# A minibinder interface with the UPF0179 protein Q4P10_01770

The target is the UPF0179 protein Q4P10_01770 from Methanomassiliicoccales, or possibly one domain of it. Its site spans strands, helices and loops, and mixes hydrophobic side chains with charged groups and exposed backbone.

Target sequence: MVLITLVGKEQAQIGNRFYYIGPLTECRDCRLKGVCFNLEPGHKYEIVKLRDTEHDCELISEKVRVVEVAKVPTKALIPKKYAIEGSVITYDDIDCGRLGCKNYEYCHPIGLKKGAKKTVVNNIGKIDCPEFDNLVLVELD

Starting minibinder, 65 residues: QYHLLRHLGGNKRYVFIIYRQMVENGFSSYRLRLVLKYFKERFYYKSKLGREIYDMMVKLYEEAQ

Every structure and binding outcome here comes from computation rather than experiment. Each mutant is built on the running best and compared with it, and mutations carry forward only when they improve on it.

## Helix 2 and the flanks of the interface

Carrying R20F and R31Y, the modelled complex appears less stable than the starting design. Binder Arg20, in helix 2, originally hydrogen-bonds to the backbone of target Cys101, while binder Arg31, in helix 3, forms salt bridges with target Glu10 and Glu62. Neutral aromatic rings are plausibly poor substitutes, but the mutant cannot be placed reliably on the target, so the cause is uncertain.

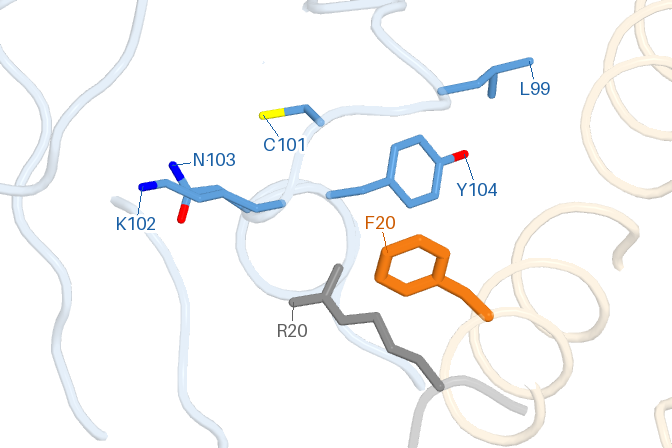
R20F near target Leu99, Cys101 and Tyr104, with the old side chain gray, the new one orange and target residues blue. Dashes in these pictures mark polar contacts in a single prediction; the text follows the consensus of the predictions, so the two can differ.

Against the target, the Q21N form is predicted to perform better, and it becomes the running best. Binder Gln21, in helix 2, rests against target Tyr19. Asn21 keeps that contact and adds a hydrogen bond to the same residue's backbone, probably because the shorter side chain positions its amide better. The gain comes despite the loss of the salt bridge between binder Arg31 and target Glu10.

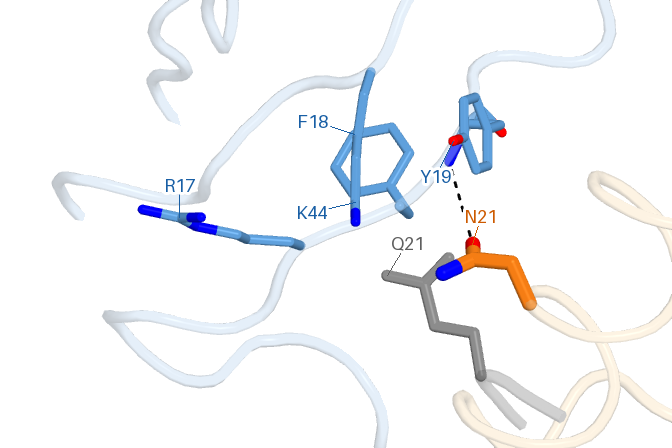
Q21N beside target Arg17, Phe18 and Tyr19.

The E52V variant is expected to bind less strongly. Either side chain at this helix 4 position only grazes target Leu99, and elsewhere binder Arg13 loses contact with target His108. The local contacts offer no explanation, although valine's low helix propensity may contribute.

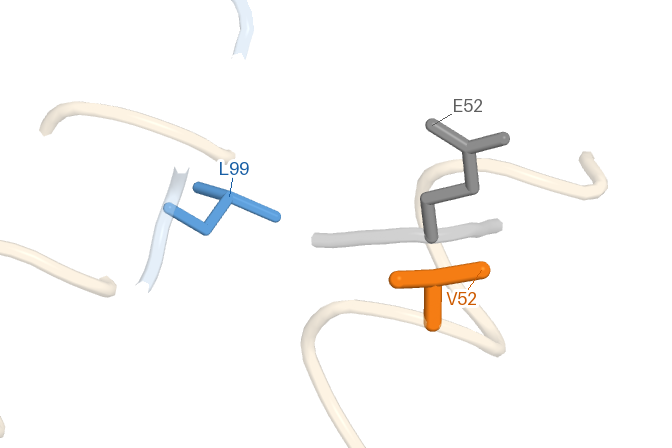
E52V beside target Leu99.

The Y2V and Y30W variant binds the target worse, by prediction. Binder Tyr2, in the N-terminal loop, brushes target Pro23 and Leu24, whereas valine finds no lasting partner. In helix 3, tryptophan trades a marginal contact with target Leu59 for packing against Ile60. Binder Arg20 also loses a hydrogen bond to the backbone of target Leu99, so the new packing may not repay the losses.

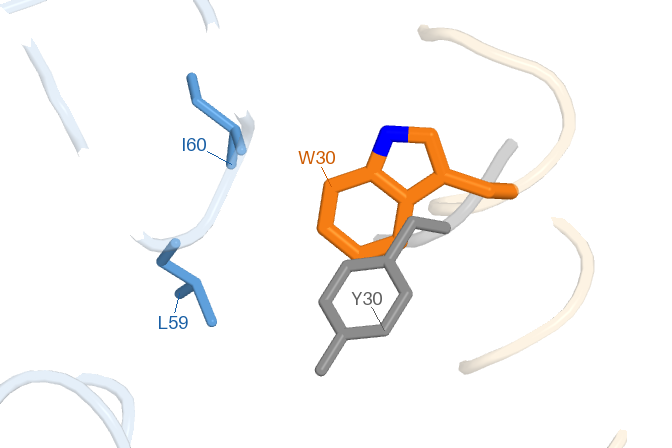
Y30W beside target Leu59 and Ile60.

The Y2L and N25L variant is predicted to lose much of its affinity. Binder Tyr2 has only light contacts to give up, but Asn25, in helix 2, hydrogen-bonds to the backbone of target Arg17, which a leucine side chain cannot do. That is a possible cause, though the mutant has no dependable bound structure and the mutations are not separated.

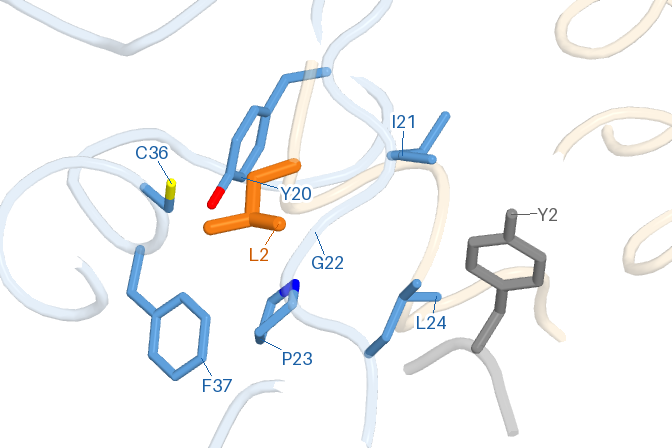
Y2L, with the variant overlaid on the earlier design's pose, near target Pro23, Leu24 and Phe37.

## Helices 2 and 3 and the loop between them

Carrying F27E and Y30K, the modelled complex appears far more stable than the running best. In the binder's loop, Phe27 by now only skims target Gln11, whereas Glu27 hydrogen-bonds to it, pairing a carboxylate with an amide. Binder Lys30 lies against target Leu59, which the tyrosine hardly reaches, presumably using its aliphatic stem. Binder Ser28 also gains contact with target Ile60, and binder Leu34 with target Glu26 and Leu59. The mutations share the credit, and both join Q21N in the running best.

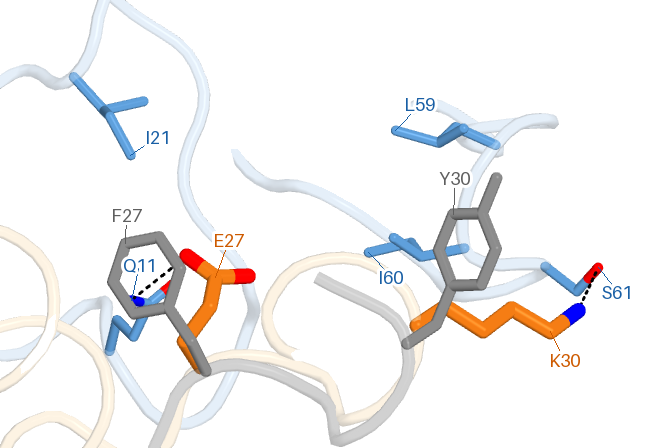
F27E and Y30K near target Gln11, Leu59 and Ile60.

Against the target, the Y14H and L34W form is computed to perform far worse. Binder Tyr14, in helix 2, contacts target Ile110 and Gly111 and hydrogen-bonds to the glycine's backbone, while histidine retains only Ile110. In helix 3, Trp34 loses the leucine's contacts with target Glu26 and Leu59, perhaps because it is too bulky. Binder Asn21 and Ser28 part from target Phe18 and Ile60, respectively, and binder Tyr38 loses its hydrogen bond to target Glu26.

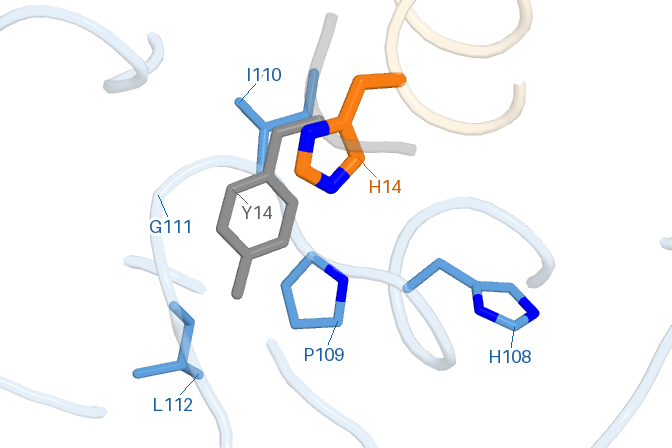
Y14H beside the target segment from His108 to Leu112.

The Q1V and R13S variant is expected to bind far less strongly. The binder's first residue merely shifts its faint contacts from target Thr25 and Arg28 to Leu24. In helix 2, Ser13 keeps the arginine's packing and hydrogen bond with target Tyr104. Neither position readily explains the drop, which may be indirect: binder Arg20 loses its bond to the backbone of target Leu99, and binder Asn21 its contact with target Phe18.

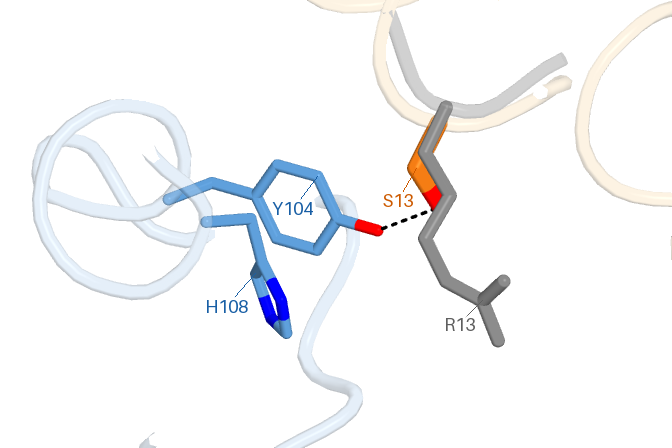
R13S beside target Tyr104 and His108.

The Y14D and N21E variant binds the target far worse, as modelled. Binder Asp14 keeps target Ile110 but releases Gly111. Binder Glu21 still lies against target Phe18 and Tyr19 and gains a salt bridge with Lys44, but it forfeits the backbone hydrogen bond and sits near target Glu105, where repulsion may offset the gain. The hydrogen bonds from binder Glu27 and Tyr38 to the target also disappear.

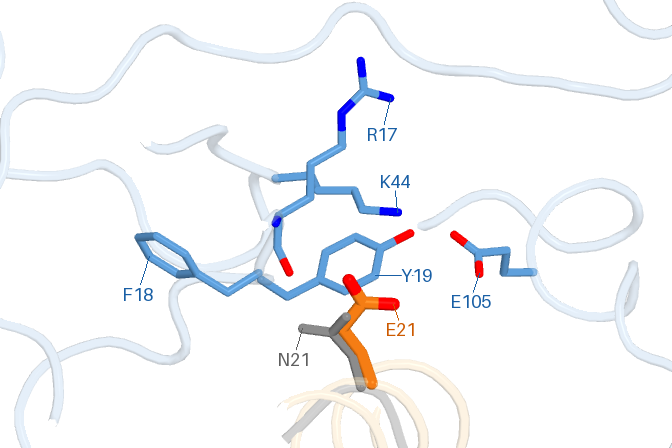
N21E among target Phe18, Tyr19, Lys44 and Glu105.

## Helix 1 and the target loops around Pro23 and Ile110

The L8H variant is predicted to lose affinity by a wide margin. Binder Leu8, in helix 1, sits against target Pro41, whereas histidine contacts Ile110 instead. Binder His7 also leaves target Pro41, binder Asn21 leaves target Phe18, and binder Tyr38 loses its bond to target Glu26. Such scattered losses from one mutation suggest that the leucine helps seat the whole binder.

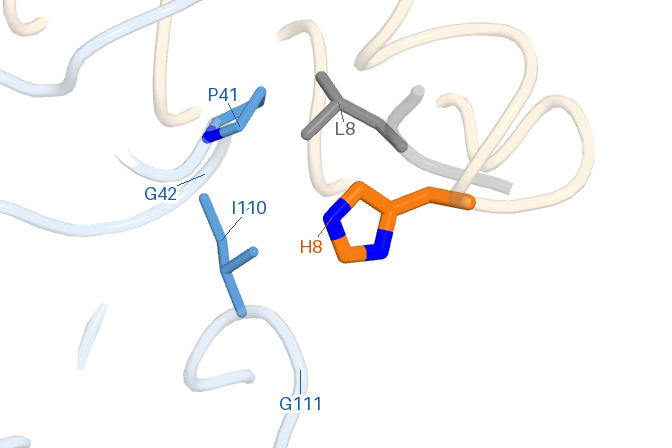
L8H near target Pro41 and Ile110.

Carrying H3S and H7F, the modelled complex appears less stable than the running best. Binder position 3 stays peripheral, its slight contact moving from target Thr25 to Pro23. Binder His7 touches both Pro23 and Pro41 of the target, while phenylalanine keeps only Pro41. That loss may outweigh a new contact between binder Arg31 and target Ile21.

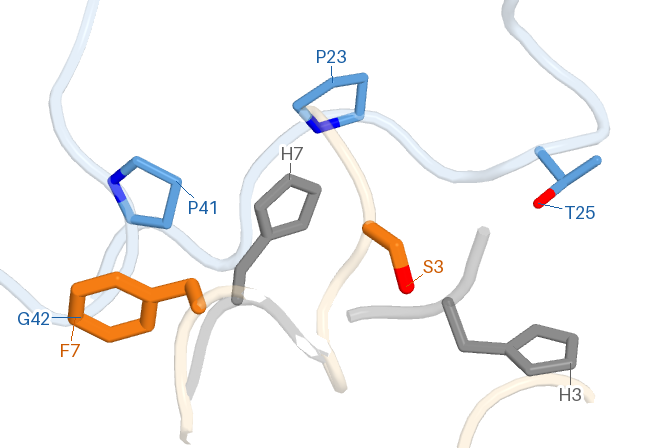
H3S and H7F near target Pro23, Thr25 and Pro41.

Against the target, the H7D and Y14A form is predicted to perform on a par with the running best and is not retained. Binder Asp7 keeps only target Pro41, and binder Ala14 only target Ile110. Target Gln11 exchanges its hydrogen bond with binder Glu27 for one with the backbone of binder Asn25. The tyrosine's ring and hydrogen bond thus seem dispensable, at least in this pairing.

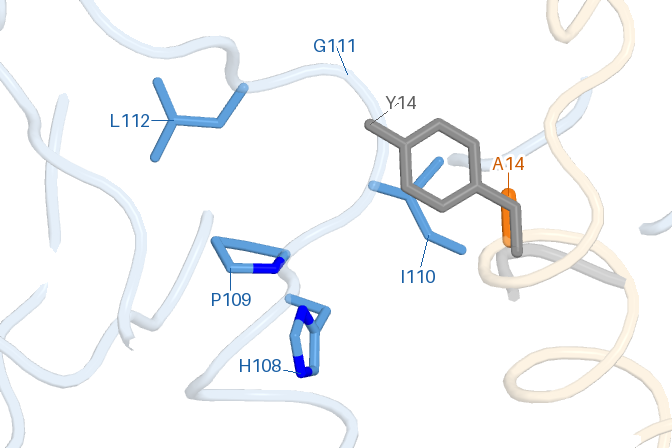
Y14A beside target Ile110 and Gly111.

The Y14W and Y38R variant is expected to bind less strongly. Binder Trp14 spreads across target Pro109, Ile110, Gly111 and Lys113, and bonds to the backbone of His108 in place of Gly111. In helix 3, Arg38 turns the hydrogen bond with target Glu26 into a salt bridge. These richer contacts do not explain the decline, though desolvating and ordering an arginine can be costly.

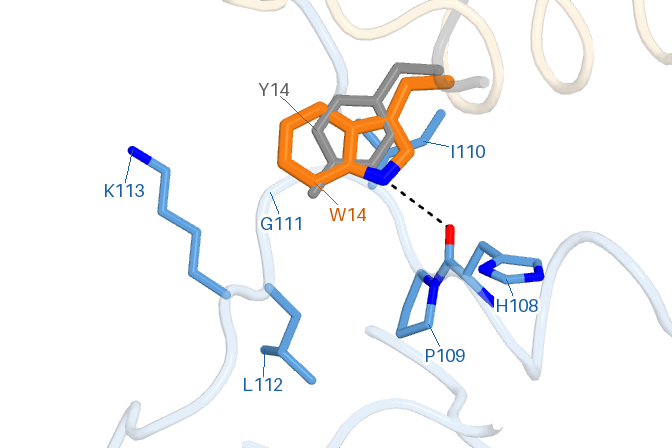
Y14W along the target segment from His108 to Lys113.

The Y14D and R31F variant binds the target about equally, by prediction, so the running best stands. Binder Asp14 again keeps only target Ile110. Binder Phe31 settles against target Leu24, Leu59 and Ile60, a hydrophobic surface that the arginine scarcely engages. This points toward N21E as the liability in the earlier Y14D mutant, although Phe31 could be masking a cost of Asp14 here.

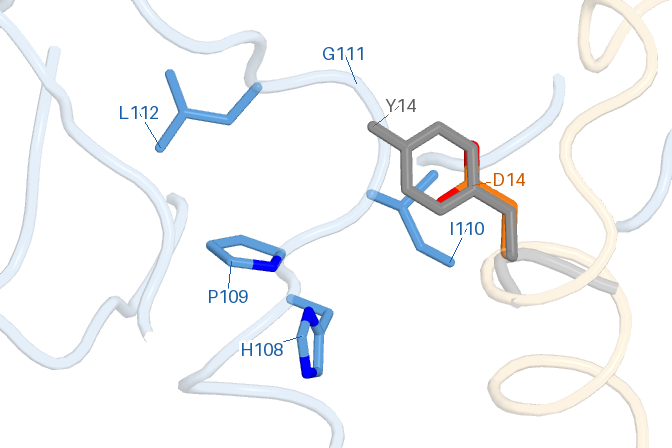
Y14D beside target Pro109, Ile110 and Gly111.

The R13K and Y14T variant is predicted to suffer a large loss of affinity. Binder Lys13 gives up the arginine's bond and packing with target Tyr104 for contact with Leu99, and binder Thr14 holds only target Ile110. Despite gains elsewhere, binder Phe16, Ile17 and Asn21 lose target Tyr104, His108 and Phe18, respectively, suggesting that helix 2 shifts unfavorably.

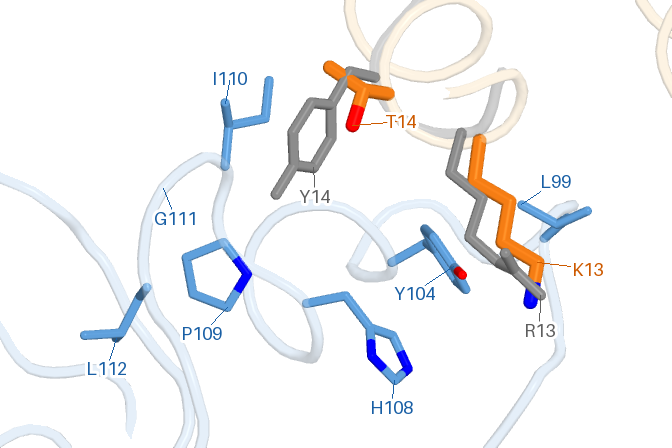
R13K and Y14T near target Leu99, Tyr104 and Ile110.

Carrying L4F and R13K, the modelled complex appears more stable, and both mutations enter the running best. In helix 1, Phe4 keeps the leucine's contacts with target Ile21 and Leu24, adds Gly22, and forms a backbone-to-backbone hydrogen bond with Pro23. Binder Lys13 lacks the arginine's hydrogen bond and only grazes target Tyr104 and His108. A ring lying along the target loop is the more plausible source of the gain, but L4F is not tested alone.

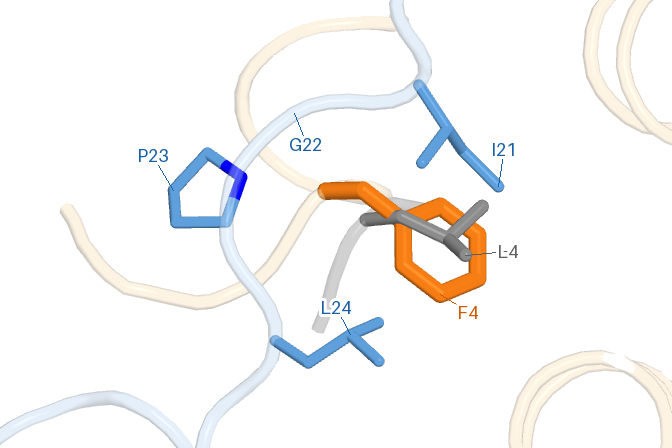
L4F beside target Ile21, Gly22, Pro23 and Leu24.

## The noncontacting side of helix 2 and the interface rim

Against the target, the Y19F form is computed to perform about as well as the running best and is not kept. Neither ring at this helix 2 position makes sustained contact with the target, which probably explains why the hydroxyl matters little.

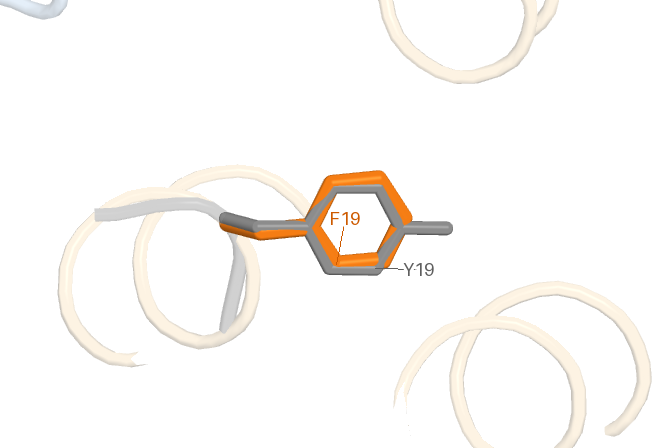
Y19F, with no target residue near enough to be drawn.

The K12P variant is expected to bind about as strongly, and the running best is unchanged. Binder position 12 has no persistent target partner before or after. Proline often disrupts helices, but may be tolerated here because it falls near the start of helix 2.

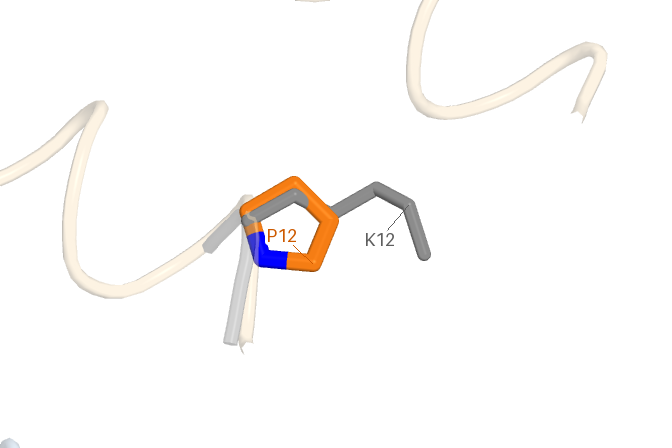
K12P, with no target residue within drawing range.

The Q1V and K30Y variant binds the target far worse, as modelled. Binder position 1 stays marginal, moving from target Pro23 to Leu24 and Thr25. The restored binder Tyr30 touches target Leu59 as well as the lysine's current partner, Ile60. However, binder Phe4, Ser28 and Leu34 lose target Leu24, Ile60 and Glu26, respectively. The ring may displace its neighbors, but Q1V appears in an earlier steep decline too and could contribute.

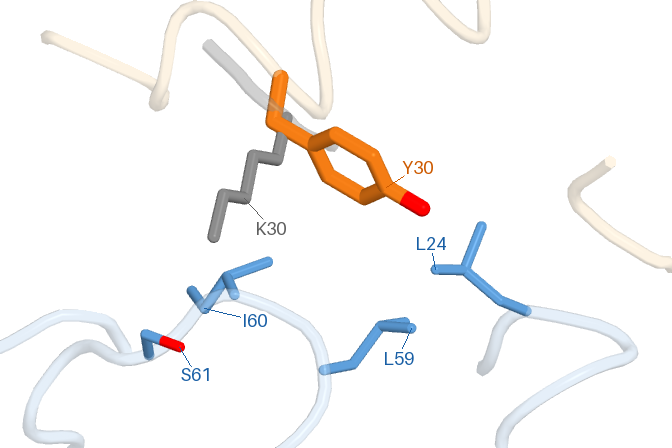
K30Y near target Leu24, Leu59 and Ile60.

## The interface as a whole

The overall best design carries L4F, R13K, Q21N, F27E and Y30K. It is predicted to bind far better than the starting design, and its interface is modelled with confidence.

Final sequence: QYHFLRHLGGNKKYVFIIYRNMVENGESSKRLRLVLKYFKERFYYKSKLGREIYDMMVKLYEEAQ

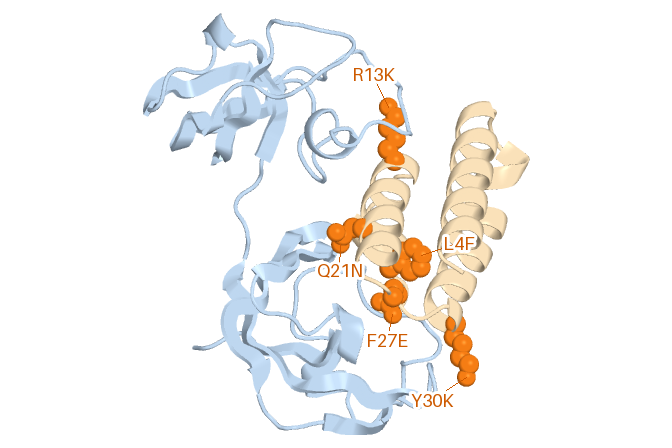
The whole final complex, with the target pale blue, the binder pale orange and side chains that differ from the start as orange spheres.

The predictions favor a hydrophobic center bordered by hydrogen bonds, many to the target's backbone. Binder Ile17 and Ile18 cover target Tyr19 and Ile110, binder Met22 and Val35 meet target Ile21, and binder Phe16 and Ile53 meet target Leu99. These positions are never mutated, so their importance is inferred from structure alone.

At the border, the clearest preference is a short, neutral amide at binder position 21, able to reach the backbone of target Tyr19. Binder Arg20 and Asn25 also bond to target backbone, and binder Tyr38 to target Glu26. Paired mutations support a hydrogen-bond acceptor at binder position 27, facing target Gln11, together with a flexible lysine at 30 beside target Leu59 and Ile60. They likewise support an aromatic ring at binder position 4, alongside Lys13. Leucine suits binder position 8 and apparently 34, while 12 and 19 tolerate the changes tried and 14 accepts small residues in some pairings.

The predictions disfavor histidine at binder position 8 and valine at 52. Less directly, because each comes with another mutation, they argue against negative charge at 21, tryptophan at 34, large rings at 30 and nonpolar replacements at 20 or 25. Overall, they favor side chains that fit locally while preserving contacts across the site, since an added salt bridge or broader packing does not by itself ensure higher predicted affinity.